The target was isopentenyl-diphosphate Delta-isomerase from Alphaproteobacteria, an enzyme that interconverts the five-carbon building blocks of isoprenoids. The binder was a nanobody, numbered here sequentially along its chain rather than by an antibody scheme.

Target sequence: MITRAEGLDDTPIRRKGRHPPDEQNLILVDANDRAVGSAGKLIVHQRNMRHRAISVLIFDSAGRMLLQRRSAAKYHSGGLWTNACCSHPRPGESPAHAAERRLGEEMGFVVPLSFVCRFQYGAPVGNGLWENEIVHVFSGLYDGEIVPDADGADDFRWQALASIRDDIATRADHYTAWFRLYEKASWFEKQRQAAVP

Starting nanobody: QVQLQESGGGLVQPGGSLRLSCAASGSPISDYIMGWYRQAPGKQREQVATINRRGKAYYADSVKGRFTISRDNAKNTVYLQMNSLKPEDTAVYYCNARGITYYGKLISSWGQGTQVTVSS

Modelled complex:
């Protein structure tokens, strides 16, 4: 059986190793999540500038969470495990749309996403860089095929939430700074409990 | 946009091997995640193997250790080496190319399929 392609889109297929022009600029925000400007991705992390981000938590019906391992080529936190998708909205893009777009780009599927919270954090992330983010966190349920292709990831896995917690307790340095913060947040526990029928 | 043509299917005895090829035209496969899927009569199509643009391969549990996907971007061709074939591998095998536009839209293209039959 041959599945028909999606509707016509004359936009070119994104070439390997190229990024859309607006993925290099991050939305700078004040403490109330109001946009106040933009700046390049590297300088934002070098100067600890507060910016808007998204994170996506994906669970299967067995209560496992989808994790990705960041590529060694990332500016920071290379080789570390984190939730399914972490990225930034493009200028003018809503966090909800960015979450759906990046999930599709990185993992090859789209599911309904529910907003969980805005999560503000700051942390050193190695190599002289910092994260200072207001993160819009989303969650979704998916039991289907994963088609990983994140330029910034080199592996993925499904892992039970109890196993993740145990692993962080013994091997915290295998996980990103922000994922370790997520794991301790009260909203993370709610998502963990909801994923177990 | 990209057009795909599978070949290499056929009848083989259990324990045998086949190599499937998927020749692409119209676009370079280097821009696509490539994959092999299969559909047996009365069953839904299932993923067999995918290989992303960086060359990382992923396999269904039922074929791990027996099947190997590879891509040759210079020949614009993707392959599936199938070893230790079992009757349950009998299916039509389809090549897939999945691309992502600059605006994040997922585009899939499929081949016509090639029959693999594993029977004694």
């Amino acid at each position: 059986m041959i599945t028909r392609a999606e509707g016509l889109d004359d936009t070119p297929i994104r070439r390997k190793g190229r990024h859309p022009p607006d993925e290099q600029n991050l939305i700078l925000v004040d403490a109330n999540d109001r946009a106040v400007g933009s700046a390049g991705k590297l300088i934002v992390h070098q100067r600890n500038m507060r910016h808007r981000a998204i994170s996506v938590l994906i669970f299967d019906s067995a209560g496992r969470m989808l994790l990705q391992r960041r590529s060694a080529a990332k500016y920071h936190s290379g080789g570390l495990w984190t939730n399914a998708c972490c990225s930034h909205p493009r200028p003018g893009e809503s966090p909800a749309h960015a979450a759906e777009r990046r999930l599709g780009e990185e993992m090859g599927f789209v599911v309904p996403l529910s907003f969980v919270c805005r999560f503000q954090y700051g942390a050193p992330v190695g190599n002289g860089l910092w994260e200072n983010e207001i993160v819009h966190v989303f969650s979704g349920l998916y039991d289907g095929e994963i088609v990983p292709d994140a330029d910034g990831a080199d592996d993925f896995r499904w892992q039970a939430l109890a196993s993740i917690r145990d692993d962080i307790a013994t091997r915290a340095d295998h996980y990103t700074a922000w994922f370790r913060l997520y794991e301790k947040a009260s909203w993370f526990e709610k998502q963990r409990q909801a994923a177990v029928p | 946009q990209v057009q795909l043509q599978e070949s290499g299917g056929g009848l083989v005895q259990p324990g045998g091997s086949l190599r499937l090829s998927c020749a692409a035209s119209g676009s370079p496969i280097s821009d696509y995640i490539m994959g092999w899927y299969r559909q047996a009569p009365g069953k839904q199509r299932e993923q067999v193997a995918t290989i992303n643009r960086r060359g990382k391969a992923y396999y269904a549990d039922s074929v791990k250790g027996r099947f190997t996907i590879s891509r040759d971007n210079a020949k614009n061709t993707v392959y599936l080496q199938m070893n230790s074939l079992k009757p349950e591998d009998t299916a039509v095998y389809y090549c897939n190319a999945r691309g992502i536009t600059y605006y994040g839209k997922l585009i899939s293209s499929w081949g016509q399929g090639t029959q693999v039959t594993v029977s004694s």

The site on the target consisted mostly of loops: an N-terminal stretch from D9 to K16, a patch around G104 and G108 to V110, and an acid-rich run from Y142 to F156. In the starting model, the nanobody's CDR1 and CDR3 lay along the N-terminal stretch, with CDR3 also reaching the glycine-containing patch. CDR2 faced target P148 to D151, and framework residues Y37 and Q47 met target E145.

All structures and all effects on binding described here were computed, and none was measured. Each trial mutated the nanobody and was compared with the baseline, meaning the best design up to that point.

Trial 1, R54H+T101S, ranked about the same as the baseline. In CDR2, R54 had only grazed target A150 and D151, whereas the histidine lay against target R15 and D151 and hydrogen-bonded to R15 and the backbone of D149. In CDR3, serine kept the threonine's hydrogen bond to target D9 but, being a methyl group shorter, no longer touched T11. The nanobody also shifted: its D31 moved from target R15 to R14, its R53 traded a hydrogen bond to the backbone of target R14 for one to I13, and its Q47 left target E145. Gains and losses may have cancelled, and the starting design remained the baseline.

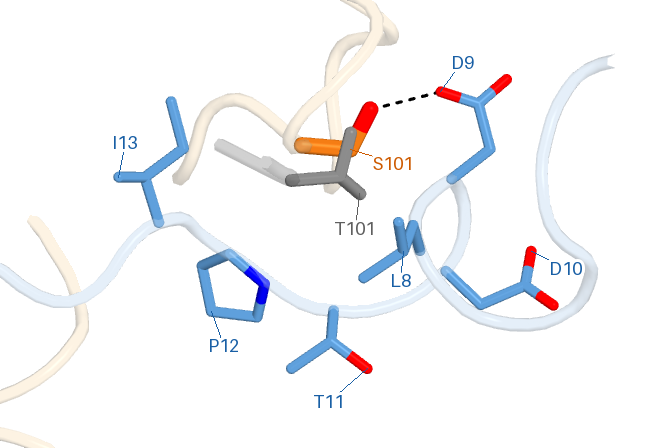
R54H+T101S at position 101, with the old binder laid onto the new pose, showing the old side chain in gray, the new one in orange and target residues including D9 and T11 in blue. In every panel, a dashed line is a polar contact in that particular model; the discussion ignores those that don't recur across predictions.

Trial 2, R53K+K56S, ranked worse. In CDR2, R53 had linked two target loops, hydrogen-bonding to the backbone of R14, lying along K16 and forming salt bridges with D149 and D151. Nearby K56 had only brushed target D154 and D155. The variant could not be placed reliably, so there were no new contacts to read. Lysine keeps the charge of arginine but lacks its broad, hydrogen-bonding guanidinium group, and serine removes a charge altogether. Either change could have been responsible, and neither was kept.

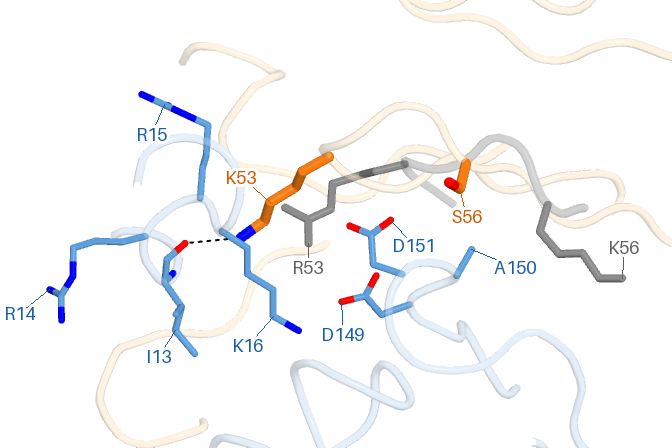
R53K+K56S, drawn with target R14, K16, D149 and D151.

Trial 3 changed position 56 alone, and K56N was computed to be unfavorable. Again no trustworthy binding mode emerged. The lysine's faint contact with target D154 and D155 hardly accounts for that, but charges attract without close packing, and a neutral asparagine may have lost a useful pull toward these acids.

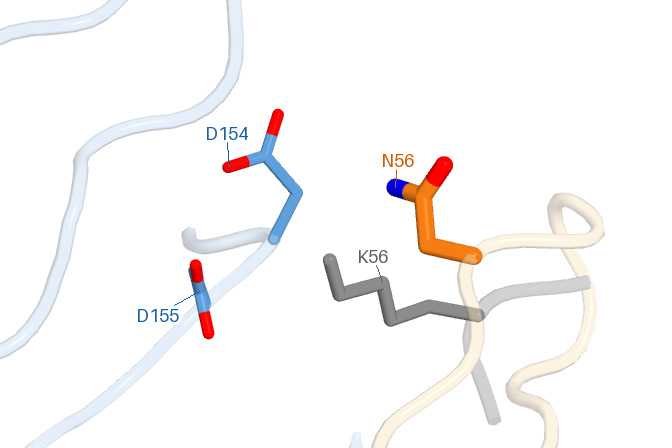
K56N beside target D154 and D155.

In trial 4, G99A was predicted to bind more weakly, and its position on the target was uncertain. This CDR3 glycine had made only marginal contact with target I13. Alanine adds a methyl group and restricts the backbone, but the contacts did not reveal why that was a disadvantage in the starting design.

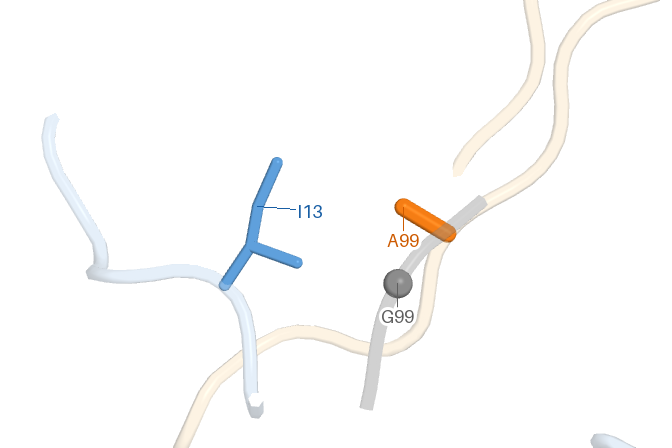
G99A next to target I13.

Trial 5, R54H+G99A, ranked better and became the baseline. Where the arginine had skimmed the surface, H54 nestled against target K16, D149, A150 and D151 and hydrogen-bonded to the backbone of D149. A99 now made a proper nonpolar contact with target I13. Elsewhere, nanobody N52 gained a hydrogen bond to the backbone of target A150, and salt bridges formed from nanobody K56 to target D154 and from nanobody R98 to target E145. CDR3 gave up contacts with target R90, E105 and G108.

G99A had ranked worse alone, and R54H had brought no gain when paired with T101S, so the two mutations probably depended on each other. One reading is that the compact histidine let CDR2 settle in a way that also suited the extra methyl group at 99.

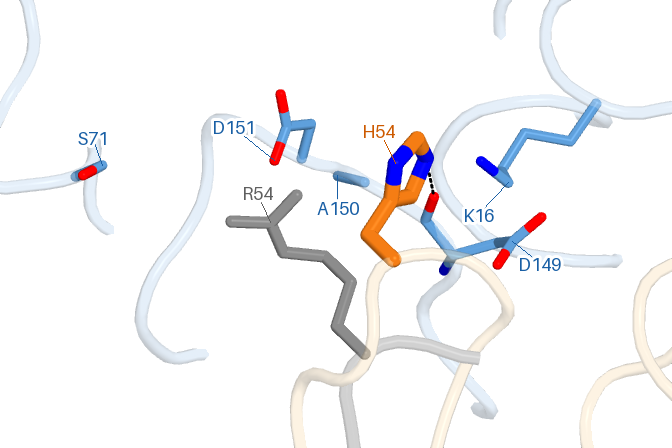
R54H+G99A at position 54, with target K16, D149, A150 and D151.

With R53E, trial 6 ranked far worse and gave no dependable model of the complex. In the baseline, R53 still hydrogen-bonded to the backbone of target R14, rested against K16 and formed a salt bridge with D149. Glutamate would put a negative charge beside that aspartate and cannot donate the arginine's side-chain hydrogen bonds, which is a likely reason for the drop.

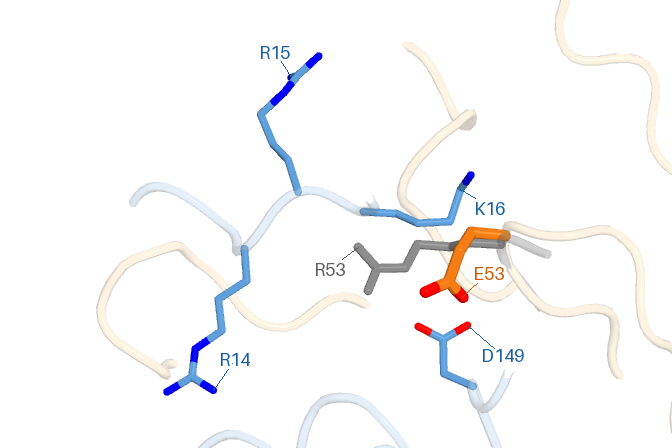
R53E laid onto the earlier design's pose, with target R14, R15, K16 and D149.

Trial 7, H54K+L106H, was computed to be strongly unfavorable, and the nanobody could not be positioned with confidence. H54 had fitted between target K16 and the D149 to D151 turn, while L106 in CDR3 had only grazed target G108. A flexible lysine might suit the nearby acids in charge yet fail to reproduce the ring's fit, and histidine at 106 put a polar ring in place of an aliphatic side chain. The cost could not be divided between them.

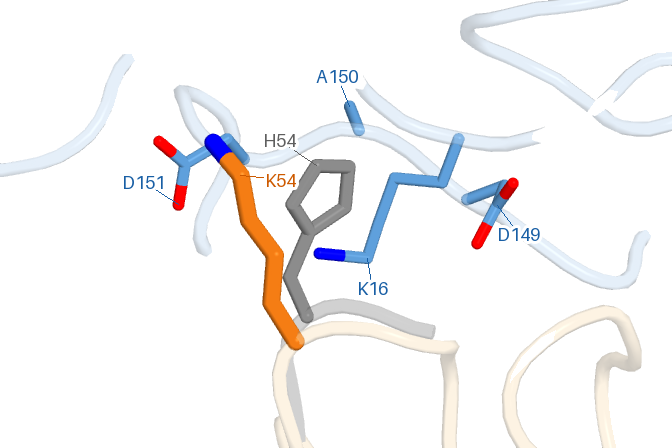
H54K+L106H at position 54, laid onto the earlier design's pose, with target K16, D149, A150 and D151.

The I100Q variant of trial 8 was predicted to bind much more weakly, with no reliable pose. In CDR3, I100 had made a backbone-to-backbone hydrogen bond with target R14 while its side chain sat against R14, G104, G108 and V110. Glycines leave room for a partner to approach the backbone closely, and valine offers a nonpolar surface. Glutamine could in principle keep the backbone bond, so the loss probably came from putting a polar amide into this hollow.

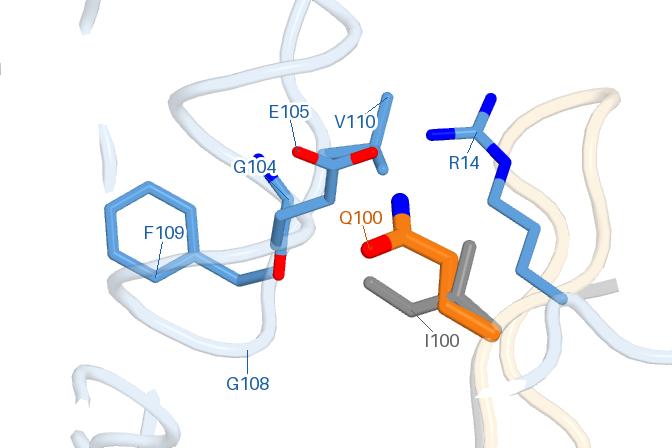
I100Q laid onto the earlier design's pose, with target R14, G104, G108 and V110.

Trial 9 made K56S on its own, and it ranked far worse. By now K56 formed a salt bridge with target D154, which a short, neutral serine could not replace, and the variant had no well-defined placement. Together with K56N, this suggested that a long, positively charged side chain mattered here.

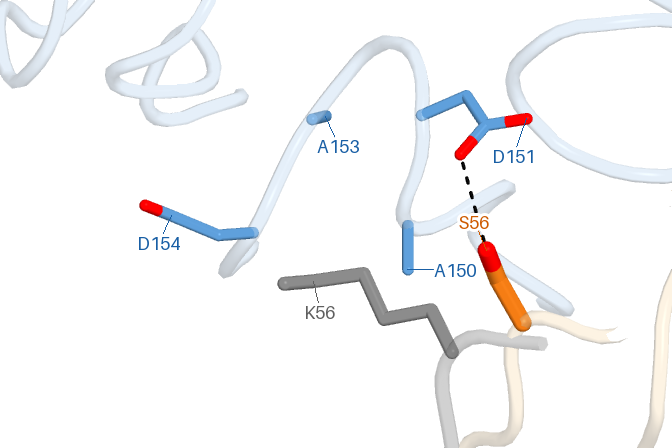
K56S near target A153 and D154.

In trial 10, T101S was computed to be favorable and was carried forward. T101 had touched target T11 and hydrogen-bonded through its backbone to target R14. Serine kept the hydrogen bond and dropped the T11 contact, while nanobody R98 gained a hydrogen bond to the backbone of target E145. Removing the threonine's branch may have let CDR3 sit more comfortably. The new baseline differed from the trial 1 variant only in having A99, which supported the idea that the alanine helped when histidine occupied position 54.

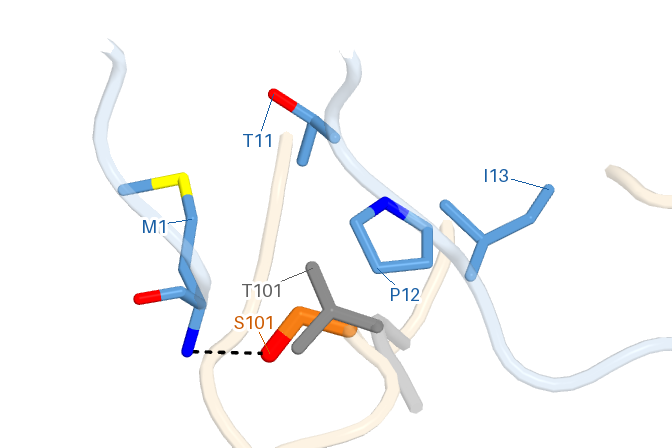
T101S with target T11, P12 and I13.

Trial 11 introduced T50F, which ranked far worse. The CDR2 threonine had rested on target V147, and phenylalanine reached both V147 and P148. However, the nanobody shifted, its Y37 and Q47 lost contacts with target E145, and its R98 lost a hydrogen bond to target Y142. The ring was probably too bulky for the space, so that a local gain in contact disturbed the neighboring polar network.

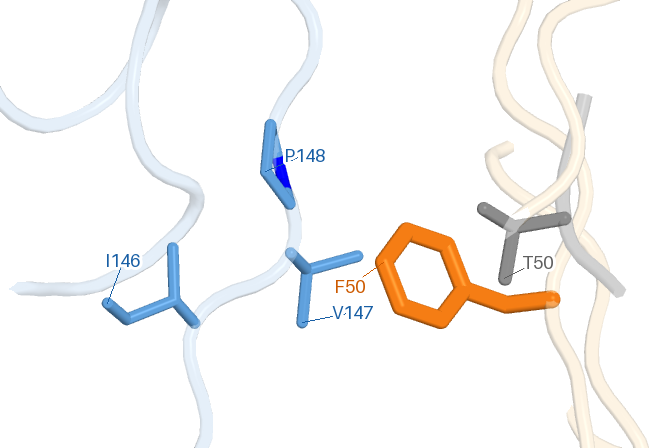
T50F against target I146, V147 and P148.

For Y103L, in trial 12, the prediction was much weaker binding and an unresolved pose. Y103 had made only slight contact with target R14, so the interface contacts do not explain the result. The aromatic ring may have helped to hold CDR3 in shape.

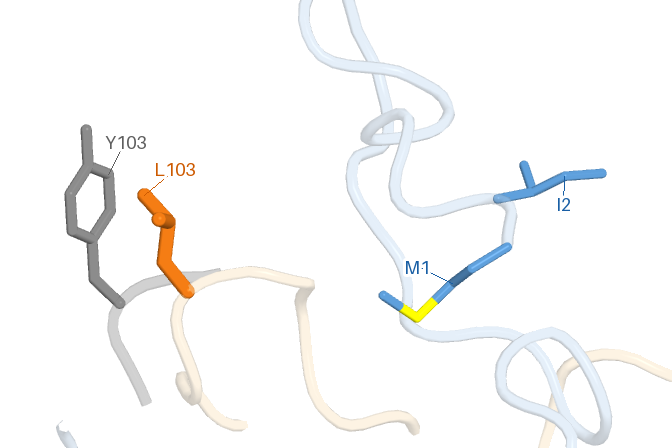
Y103L with target M1 and I2.

Trial 13, H54R, restored the starting residue and was computed to be highly unfavorable. H54 had hydrogen-bonded to the backbone of target D149 and fitted against D149, A150 and D151. Arginine instead lay along target K16 and D151, forming a salt bridge with D151 and a hydrogen bond to the backbone of G17. Meanwhile nanobody N52 lost its hydrogen bond to the backbone of target P148, R53 lost its packing against target D149, and Q47 lost its hydrogen bond to target E145. This single mutation isolated the value of histidine in this background. It seemed to seat the rest of CDR2 in a way that outweighed an extra salt bridge.

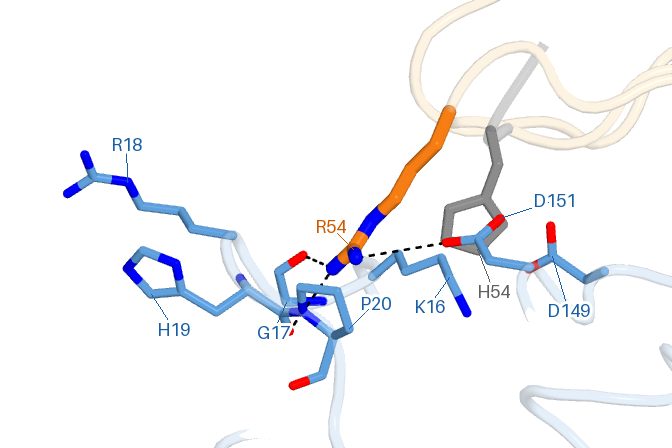
H54R with target K16, G17, D149 and D151.

Trial 14, R53Q+R98E, ranked far worse, and no credible complex was obtained. R53 had been linking the target's R14 backbone to D149. In CDR3, R98 had formed a salt bridge with target E145, hydrogen-bonded to Y142 and the backbones of G108 and E145, and touched V147. Glutamine removed one positive charge, and glutamate reversed the other next to an acid. Both were plausible causes, but the trial could not separate them.

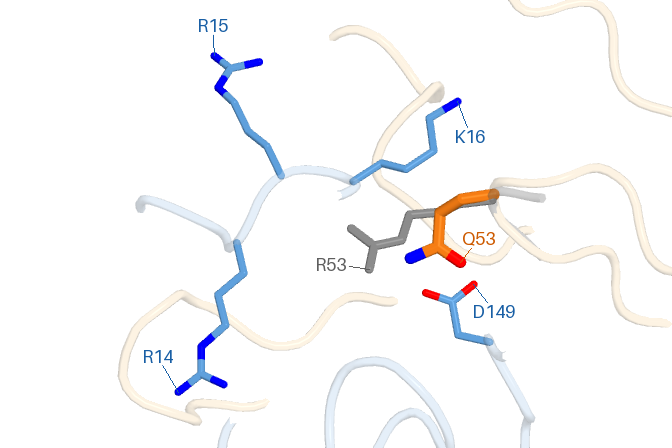
R53Q+R98E at position 53, laid onto the earlier design's pose, with target R14, K16 and D149.

In trial 15, S101N was predicted to bind far more weakly and left the pose in doubt. S101 had engaged target R14 through a backbone hydrogen bond, which asparagine could also offer. Since serine had ranked above both threonine and asparagine in this setting, the position seemed to favor a small side chain.

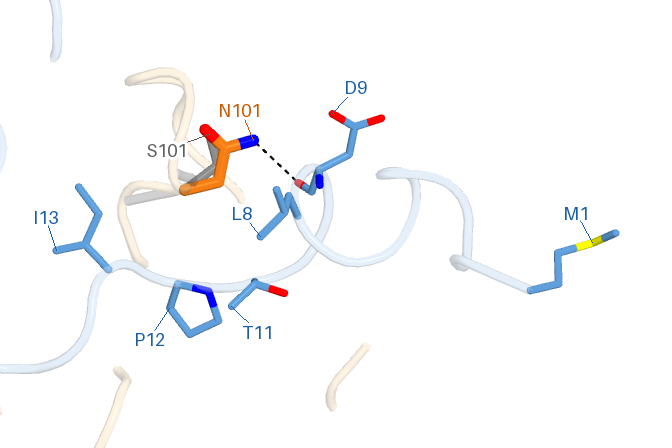
S101N with target D9, T11, P12 and I13.

D31P, in trial 16, ranked much worse, without a reliable placement. In CDR1, D31 had touched target I13 and R15 and formed a salt bridge with R15. Proline removes the charge and constrains the backbone, and either effect could have weakened CDR1's hold on this basic stretch.

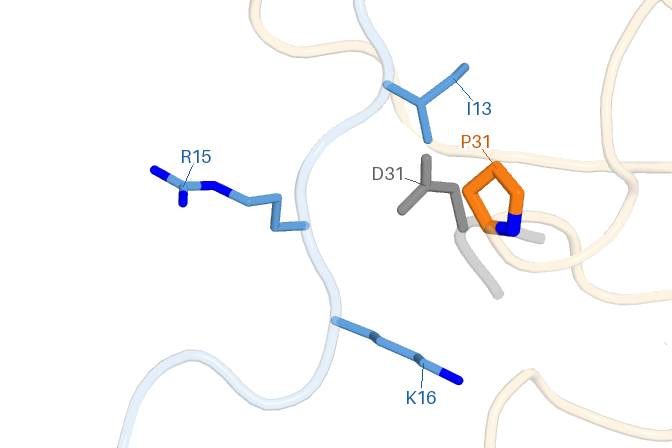
D31P beside target I13, R15 and K16.

Trial 17 tested I100H, which was computed to be very unfavorable and yielded no convincing binding mode. The isoleucine had by then been in contact with target F109 as well as R14, G104, G108 and V110. Histidine is flat and polar where isoleucine is branched and hydrophobic. As with glutamine, the likeliest explanation was a poor match to a largely nonpolar hollow.

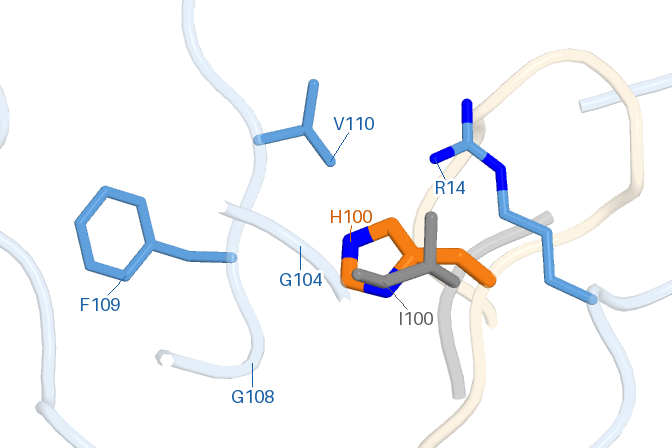
I100H laid onto the earlier design's pose, with target R14, G104, G108, F109 and V110.

Trial 18, L106I, ranked far better and was kept. Leucine had only grazed target G108, and isoleucine made similarly light contact with G108, F109 and Y142. Elsewhere, nanobody Y102 gained a backbone hydrogen bond to target R14, and nanobody I107 lost contact with target T11. These small changes do not explain so large a gain. Isoleucine branches closer to the backbone and may have steadied CDR3 in a suitable shape.

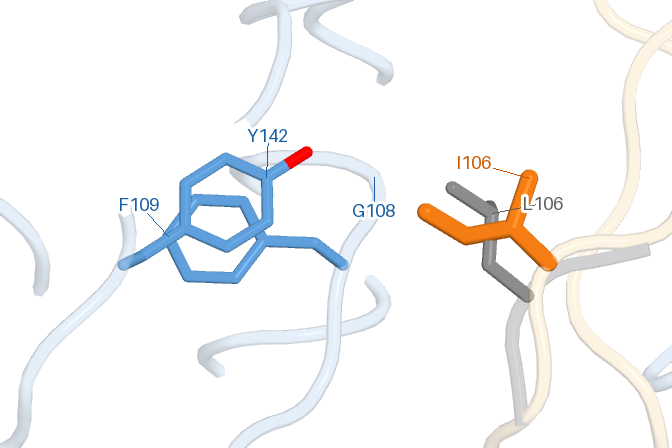
L106I near target G108, F109 and Y142.

The best design overall carried R54H+G99A+T101S+L106I. It ranked far better than the starting nanobody, and its interface was predicted with confidence.

Final nanobody: QVQLQESGGGLVQPGGSLRLSCAASGSPISDYIMGWYRQAPGKQREQVATINRHGKAYYADSVKGRFTISRDNAKNTVYLQMNSLKPEDTAVYYCNARAISYYGKIISSWGQGTQVTVSS

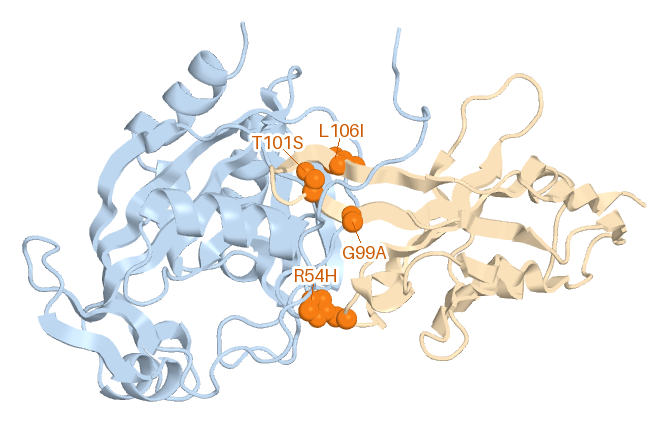
The whole final complex, with the target in pale blue, the nanobody in pale orange and the side chains that differ from the start as orange spheres.

Against this target, the predictions favored a binder that joins the N-terminal loop to the acidic run with well-placed charges. That meant arginine at nanobody position 53 between the target's R14 backbone and D149, lysine at 56 for target D154, and aspartate at 31 for target R15. Arginine at 98 also made extensive contacts, though it was never mutated alone. At 54, a compact histidine against the target's D149 to D151 turn was preferred to arginine, and a small threonine at 50 left nanobody Y37 and Q47 able to engage target E145.

In CDR3, the predictions favored hydrophobic isoleucine at 100 in the hollow around target G104 and G108 to V110, and a small serine at 101, whose backbone bonded to target R14. Alanine at 99 against target I13 was favored only alongside histidine at 54. Tyrosine at 103 and isoleucine at 106 were preferred despite little direct contact, perhaps for the shape they gave the loop. The predictions argued against removing or reversing the paired charges, putting polar side chains at 100, and adding bulk at 50 or 101.